# Editing a minibinder against bacterial thioredoxin

How does a small protein hold on to a patchwork? Our target is bacterial thioredoxin, an enzyme that reduces disulfide bonds. The site is pieced together mostly from loops and helices, and it mixes nonpolar side chains, charges and exposed backbone. Any polar group that a binder covers gives up its water and needs a new partner, while nonpolar surfaces must meet with few gaps.

Here is the target: MASEHVVNVTAETFAQEVLQSDVPIIVDFWAEWCGPCKAIAPFYEQLAANYGGKVKVAKVNVDHAQNIAAKYGIQAIPTFIAFKGGQPVNQLRGASKGELEKLFANAAA

And here is the starting binder, 63 residues long: DLSYDDLEPDDIVEVIFKVYPNGSPPKHRFLRYKKDDPEGKKKYEEEKQKFFDEYKEELKKQQ

Every structure and outcome here comes from a prediction model, with nothing measured at the bench.

At the start, the binder's first strand runs along the target's loops, with binder Val13, Val15 and Phe17 making backbone hydrogen bonds to target Ala95, Ile77 and Gln75, respectively. The binder's N-terminal loop lies against the target's helices. In each round, a script edits the best design so far, the incumbent, and we compare the result with it.

## Round 1: p.Leu7Glu

We begin in that N-terminal loop. Binder Leu7 rests against target Ala39, Ile40 and Lys97, and shares a backbone hydrogen bond with the lysine. Glutamate here is predicted to be harmful, so the starting design stays. The model cannot place this variant with confidence, but a charge beside alanine and isoleucine is plausibly costly, even with a lysine nearby.

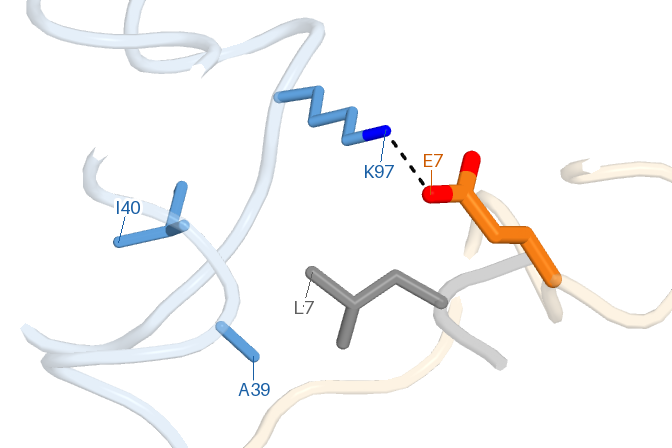
Here is p.Leu7Glu beside target Ala39, Ile40 and Lys97, with the old side chain gray, the new one orange and the target's residues blue, as in all the close-ups. Only one of the repeated predictions is pictured each time, with dashes for its possible hydrogen bonds; the description keeps to bonds found in a majority of the models.

## Round 2: p.Leu7Trp

Now the same leucine, with the same three neighbors, becomes tryptophan. The variant is inferior by the score and is dropped. Again we have no reliable geometry. Being hydrophobic is apparently not enough, and the rigid indole may be too bulky.

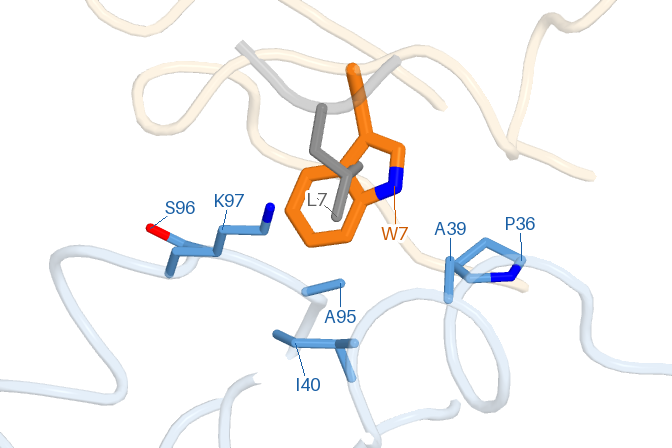
We see p.Leu7Trp with target Pro36, Ala39, Ile40, Ala95, Ser96 and Lys97.

## Round 3: p.Val19Tyr

Binder Val19, in the loop after the first strand, has no consistent contact with the target. Changing it to tyrosine is predicted to be highly beneficial, and we have a new incumbent.

Tyr19 hydrogen-bonds to the backbone of target Val62 and Asp63, makes a further hydrogen bond to Asp63, and leans on Gln66. Its long, hydroxyl-tipped side chain probably reaches partners that valine cannot. Elsewhere, binder Glu14 gains a salt bridge with target Arg93, binder Pro26 meets target Trp33, and binder Phe52 leaves target Gln75.

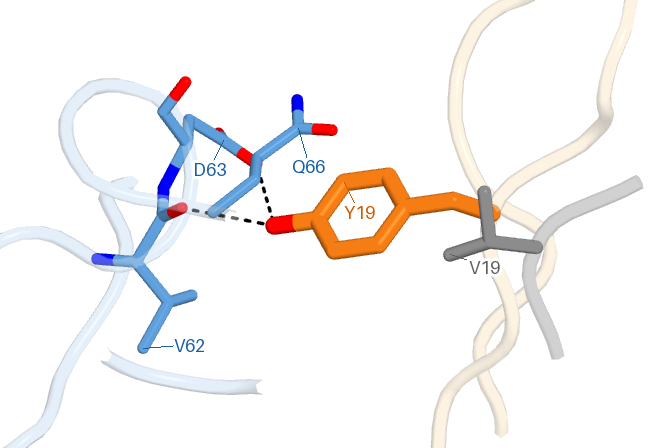
The edit p.Val19Tyr appears with target Val62, Asp63 and Gln66.

## Round 4: p.His28Phe

On the binder's second strand, His28 lies against target Trp33. Phenylalanine is predicted to be neutral, and we keep histidine. The new ring touches the same tryptophan, which suggests that the imidazole nitrogens are dispensable.

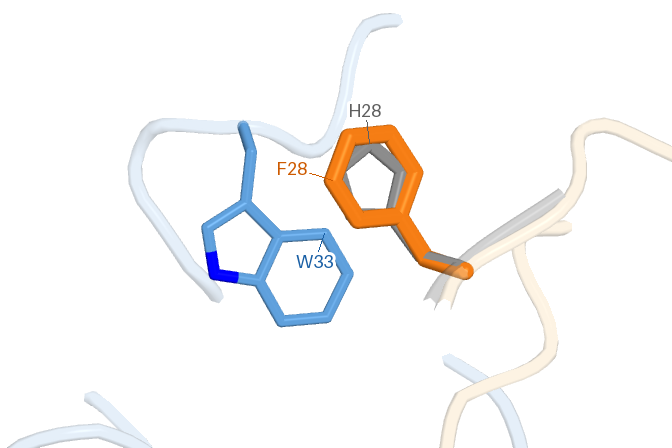
This is p.His28Phe next to target Trp33.

## Round 5: p.Phe17His

Next comes the reverse swap. Binder Phe17 contacts target Trp33, Val62, Ile74, Gln75, Ala76 and Ile77, and pairs its backbone with Gln75. Histidine is predicted to be severely deleterious and is discarded. No trustworthy arrangement emerges, but a smaller, more polar ring likely suits this largely hydrophobic pocket poorly.

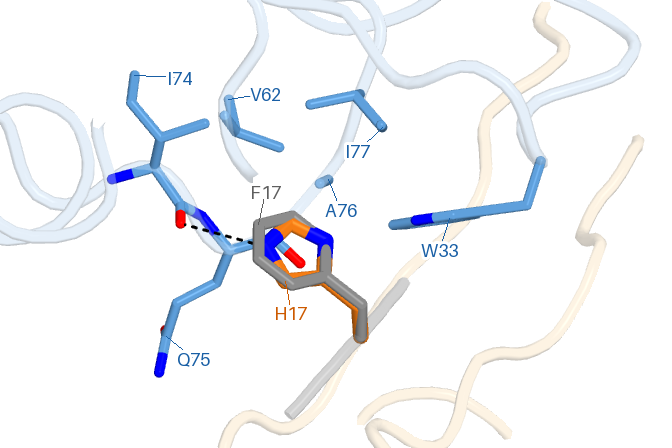
Target Trp33, Val62, Ile74, Gln75, Ala76 and Ile77 are drawn around p.Phe17His.

## Round 6: p.Leu7Met + p.Pro26Met

Binder Leu7 still touches target Ala39, Ile40 and Lys97, while binder Pro26 touches target Trp33. With methionine at both positions, the design is far inferior by the score, and the incumbent stands.

Met7 trades Ala39 for target Ala95, and Met26 still meets Trp33. Binder Pro9 and Asp11 gain backbone hydrogen bonds to target Gly98 and Ser96. However, the binder loses Glu14's salt bridge and Tyr19's bonds to the target backbone. The whole interface may have shifted, and we cannot say which edit is responsible.

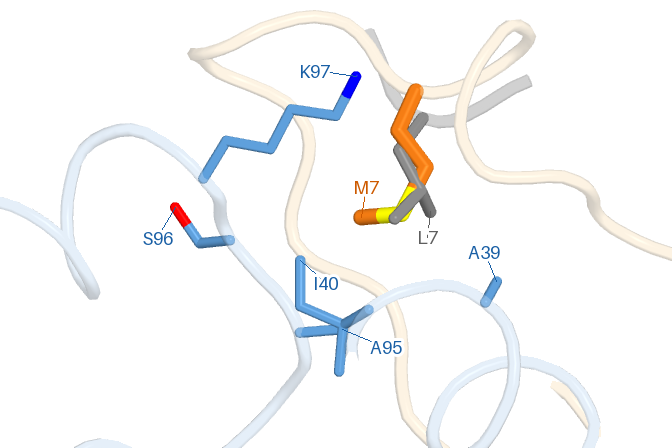
Of the pair, p.Leu7Met is shown, with target Ala39, Ile40, Ala95, Ser96 and Lys97.

## Round 7: p.Tyr19Ile

Recall that binder Tyr19 hydrogen-bonds to target Val62 and Asp63 and touches Gln66. Replacing it with isoleucine is predicted to be very harmful, so tyrosine remains. Ile19 keeps only the Gln66 contact. Binder Pro26 leaves target Trp33 and binder Phe52 returns to target Gln75, much as with valine. The missing hydrogen bonds are a likely cause.

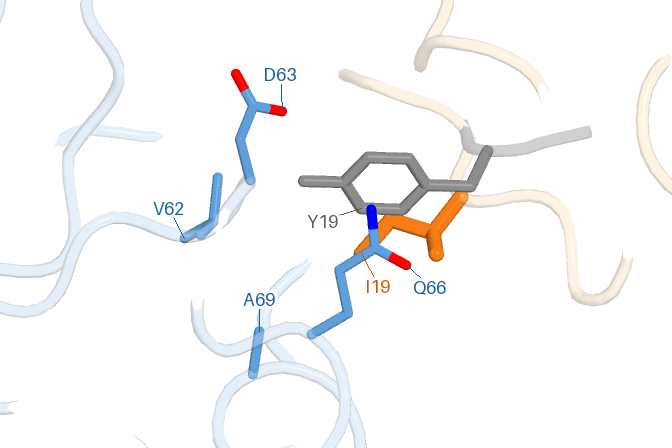
Here p.Tyr19Ile sits with target Val62, Asp63, Gln66 and Ala69.

## Round 8: p.Glu14Leu

Binder Glu14, on the first strand, touches target Ala76 and Arg93 and forms a salt bridge with the arginine. Leucine is predicted to be helpful, and this design takes over as incumbent.

The salt bridge is gone, and Leu14 lies against target Ala76 and Gly94. Why might that trade pay? An ion pair must offset the cost of pulling two charges partly out of water, whereas leucine can cover these small, nonpolar residues without that penalty.

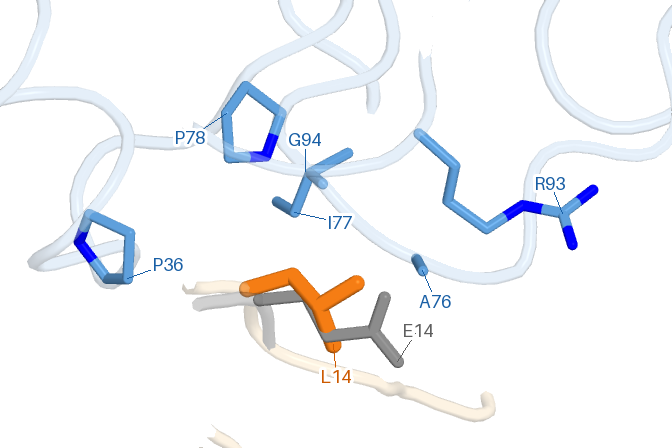
We see p.Glu14Leu among target Pro36, Ala76, Ile77, Pro78, Arg93 and Gly94.

## Round 9: p.Phe52Lys

Phe52, in the binder's helix, currently has no lasting contact with the target. Lysine is predicted to be harmless, but brings no gain and is not kept. It makes no regular contact either, which may explain why so different a side chain matters so little.

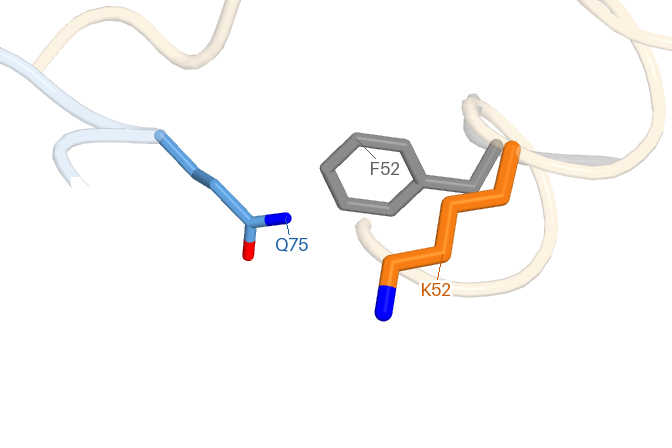
The edit p.Phe52Lys is drawn with target Gln75.

## Round 10: p.Ile12Val

Binder Ile12, on the first strand, only grazes target Arg93, Gly94, Ala95 and Ser96. Shortening it to valine is predicted to be neutral, and isoleucine stays. Val12 skims the same residues, so the extra carbon seems to contribute little.

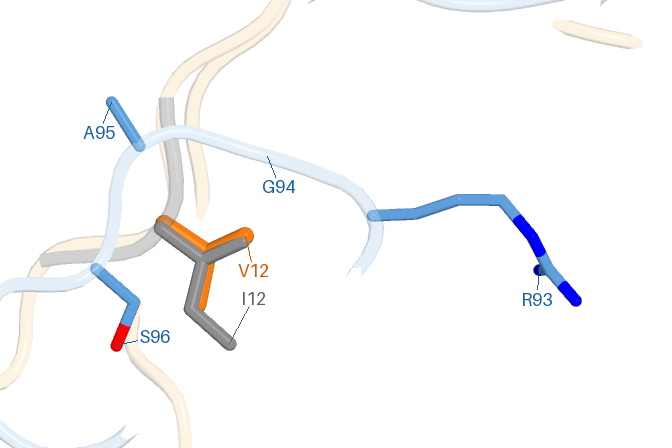
This is p.Ile12Val alongside target Arg93, Gly94, Ala95 and Ser96.

## Round 11: p.Ser3Met

Near the binder's N-terminus, Ser3 brushes target Ala39. Methionine comes out about level by the score, leaving the incumbent in place. Met3 makes the same faint contact, so its added length apparently finds nothing to hold. Binder Ile16 picks up target Ala76, to no evident benefit.

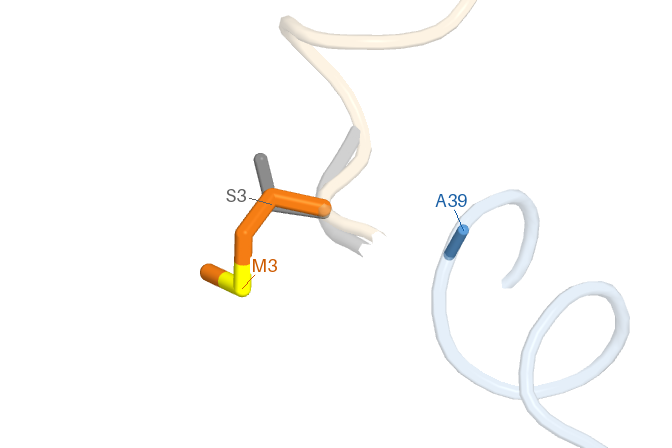
Target Ala39 is shown with p.Ser3Met.

## Round 12: p.Ser3Leu + p.Tyr4Phe

We edit binder Ser3 again, at the edge of target Ala39, along with binder Tyr4, which contacts target Phe43 and Lys97 and shares a backbone hydrogen bond with the lysine. The pair is predicted to be harmless, with no advantage, and is not adopted.

Leu3 stays marginal. Phe4 keeps the tyrosine's contacts and adds target Ile40, while binder Leu7 loses Ala39 and Ile40. The loop seems to redistribute its packing, and to manage without the hydroxyl at position 4.

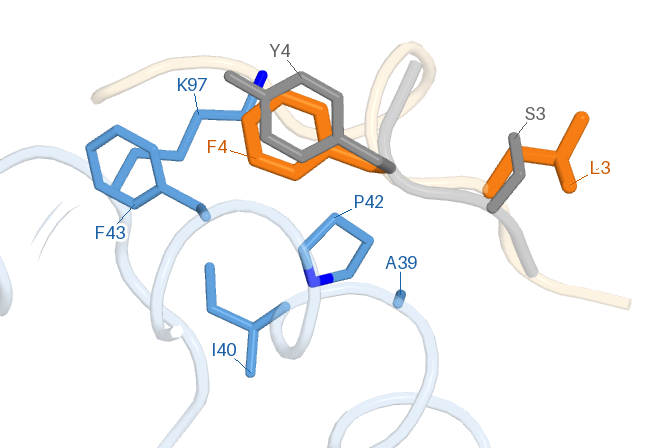
Both p.Ser3Leu and p.Tyr4Phe appear, with target Ala39, Ile40, Pro42, Phe43 and Lys97.

## Round 13: p.Leu31Phe + p.Phe52Lys

Neither Leu31, on the binder's second strand, nor Phe52, in its helix, is in steady touch with the target. The double edit is superior by the score, and both changes enter the incumbent.

Phe31 makes no persistent contact, and Lys52 only brushes target Gln75, so the contacts do not explain the gain. Because p.Phe52Lys alone is neutral in round 9, we can suspect Phe31 or the combination, perhaps acting through the binder's own fold.

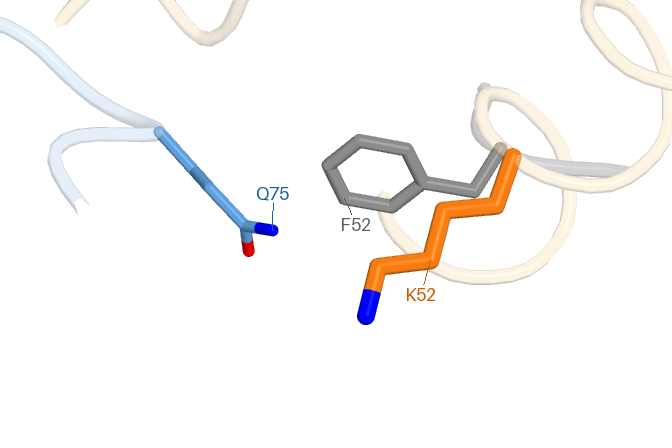
From this pair we see p.Phe52Lys, with target Gln75.

## Round 14: p.Tyr4Lys

We return to binder Tyr4, lying against target Phe43 and Lys97. Lysine is predicted to be deleterious, and we keep tyrosine. Lys4 touches only target Pro42, having lost both contacts and the backbone hydrogen bond. Given the tolerance for phenylalanine in round 12, a ring probably suits this patch better than a positive charge beside Lys97.

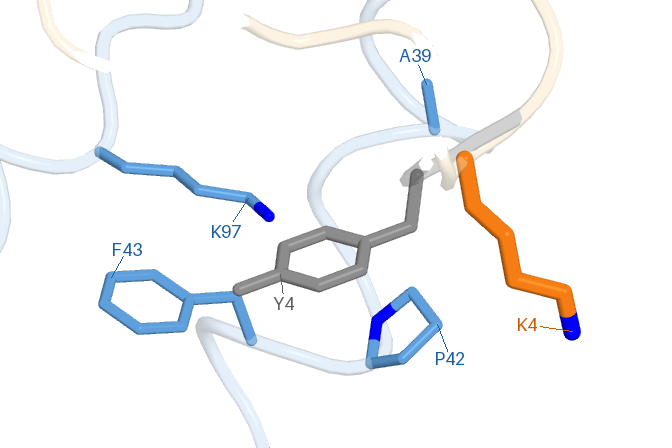
Here is p.Tyr4Lys with target Ala39, Pro42, Phe43 and Lys97.

## Round 15: p.Tyr19Asn

Binder Tyr19, still bonded to target Val62 and Asp63 and resting on Gln66, now becomes asparagine. The result is inferior by the score and is set aside. Asn19 just skims Gln66 and makes none of those hydrogen bonds. Polarity alone seems insufficient without tyrosine's reach.

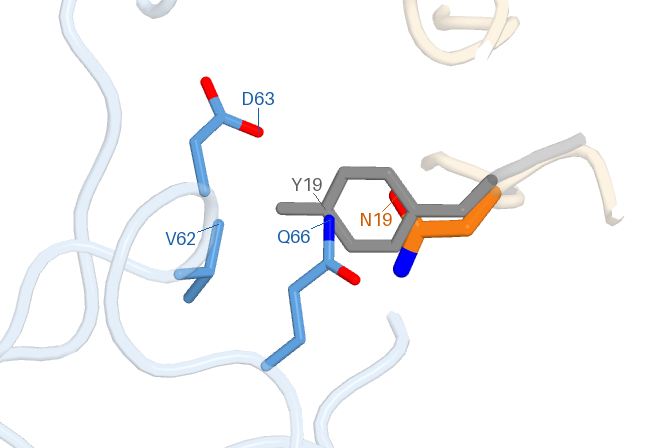
Target Val62, Asp63 and Gln66 accompany p.Tyr19Asn.

## Round 16: p.Ser3Thr

Binder Ser3, in glancing contact with target Ala39, becomes threonine. The edit is predicted to be neutral, so serine stays. Thr3 is just as peripheral, consistent with the tolerance for methionine and leucine.

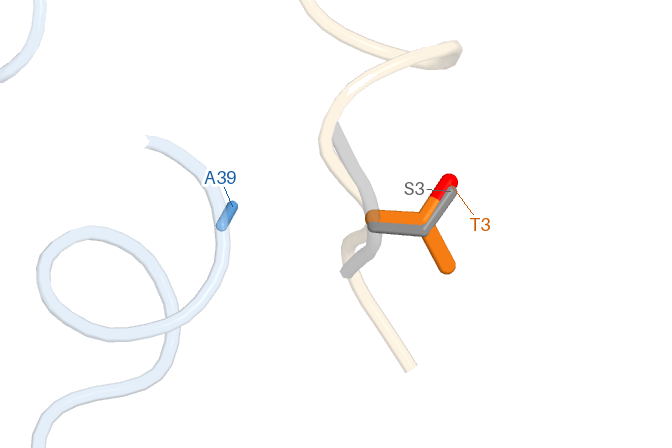
This is p.Ser3Thr near target Ala39.

## Round 17: p.His28Ala

Binder His28, against target Trp33, is cut back to alanine. That is predicted to be strongly harmful, and the incumbent holds. Ala28 hardly reaches the tryptophan. Binder Val15 also loses target Cys34, and binder Tyr19 loses its bonds to the backbone of target Val62 and Asp63. Since phenylalanine is tolerated, a ring here likely helps seat the surrounding interface.

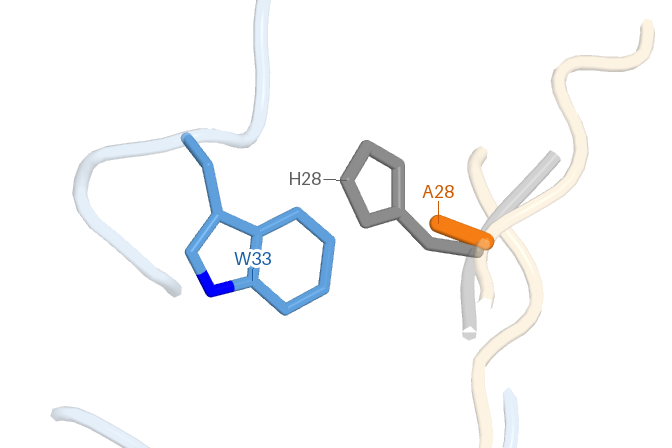
The edit p.His28Ala is shown beside target Trp33.

## The final design

The best design carries p.Glu14Leu + p.Val19Tyr + p.Leu31Phe + p.Phe52Lys. It is far superior to the start by the score, and its interface is predicted with confidence.

Here is its sequence: DLSYDDLEPDDIVLVIFKYYPNGSPPKHRFFRYKKDDPEGKKKYEEEKQKFKDEYKEELKKQQ

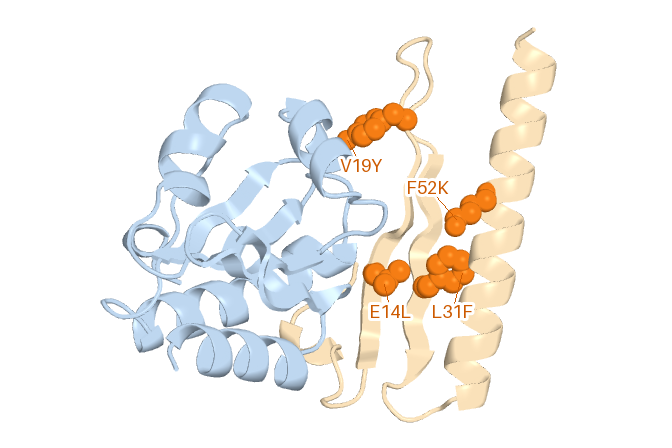
The whole final complex has the target in pale blue, the binder in pale orange and the side chains that differ from the start as orange spheres.

## What this target wants

The predictions favor a binder strand whose backbone pairs with target Gln75, Ile77 and Ala95, dressed with nonpolar side chains. On the binder, that means phenylalanine at 17 for the pocket by target Trp33, and leucine at 14 over target Ala76 and Gly94. They also favor a ring at 28 against Trp33, and tyrosine at 19 to reach target Val62 and Asp63.

By the target's helices, the modelled preference is for leucine at binder position 7 and an aromatic ring at 4. Binder Val13, Val15 and Phe30 cover target Pro36, and binder Lys35 pairs with target Glu99, though none of these is tested. Positions 3 and 12 tolerate the edits tried, and Phe31 with Lys52 is favored for reasons that remain unclear.

The predictions argue against lysine at 4, glutamate or tryptophan at 7, methionines at 7 and 26 together, histidine at 17, shorter side chains at 19 and alanine at 28. They also caution against keeping a salt bridge, such as the one at 14, where a nonpolar contact may serve better.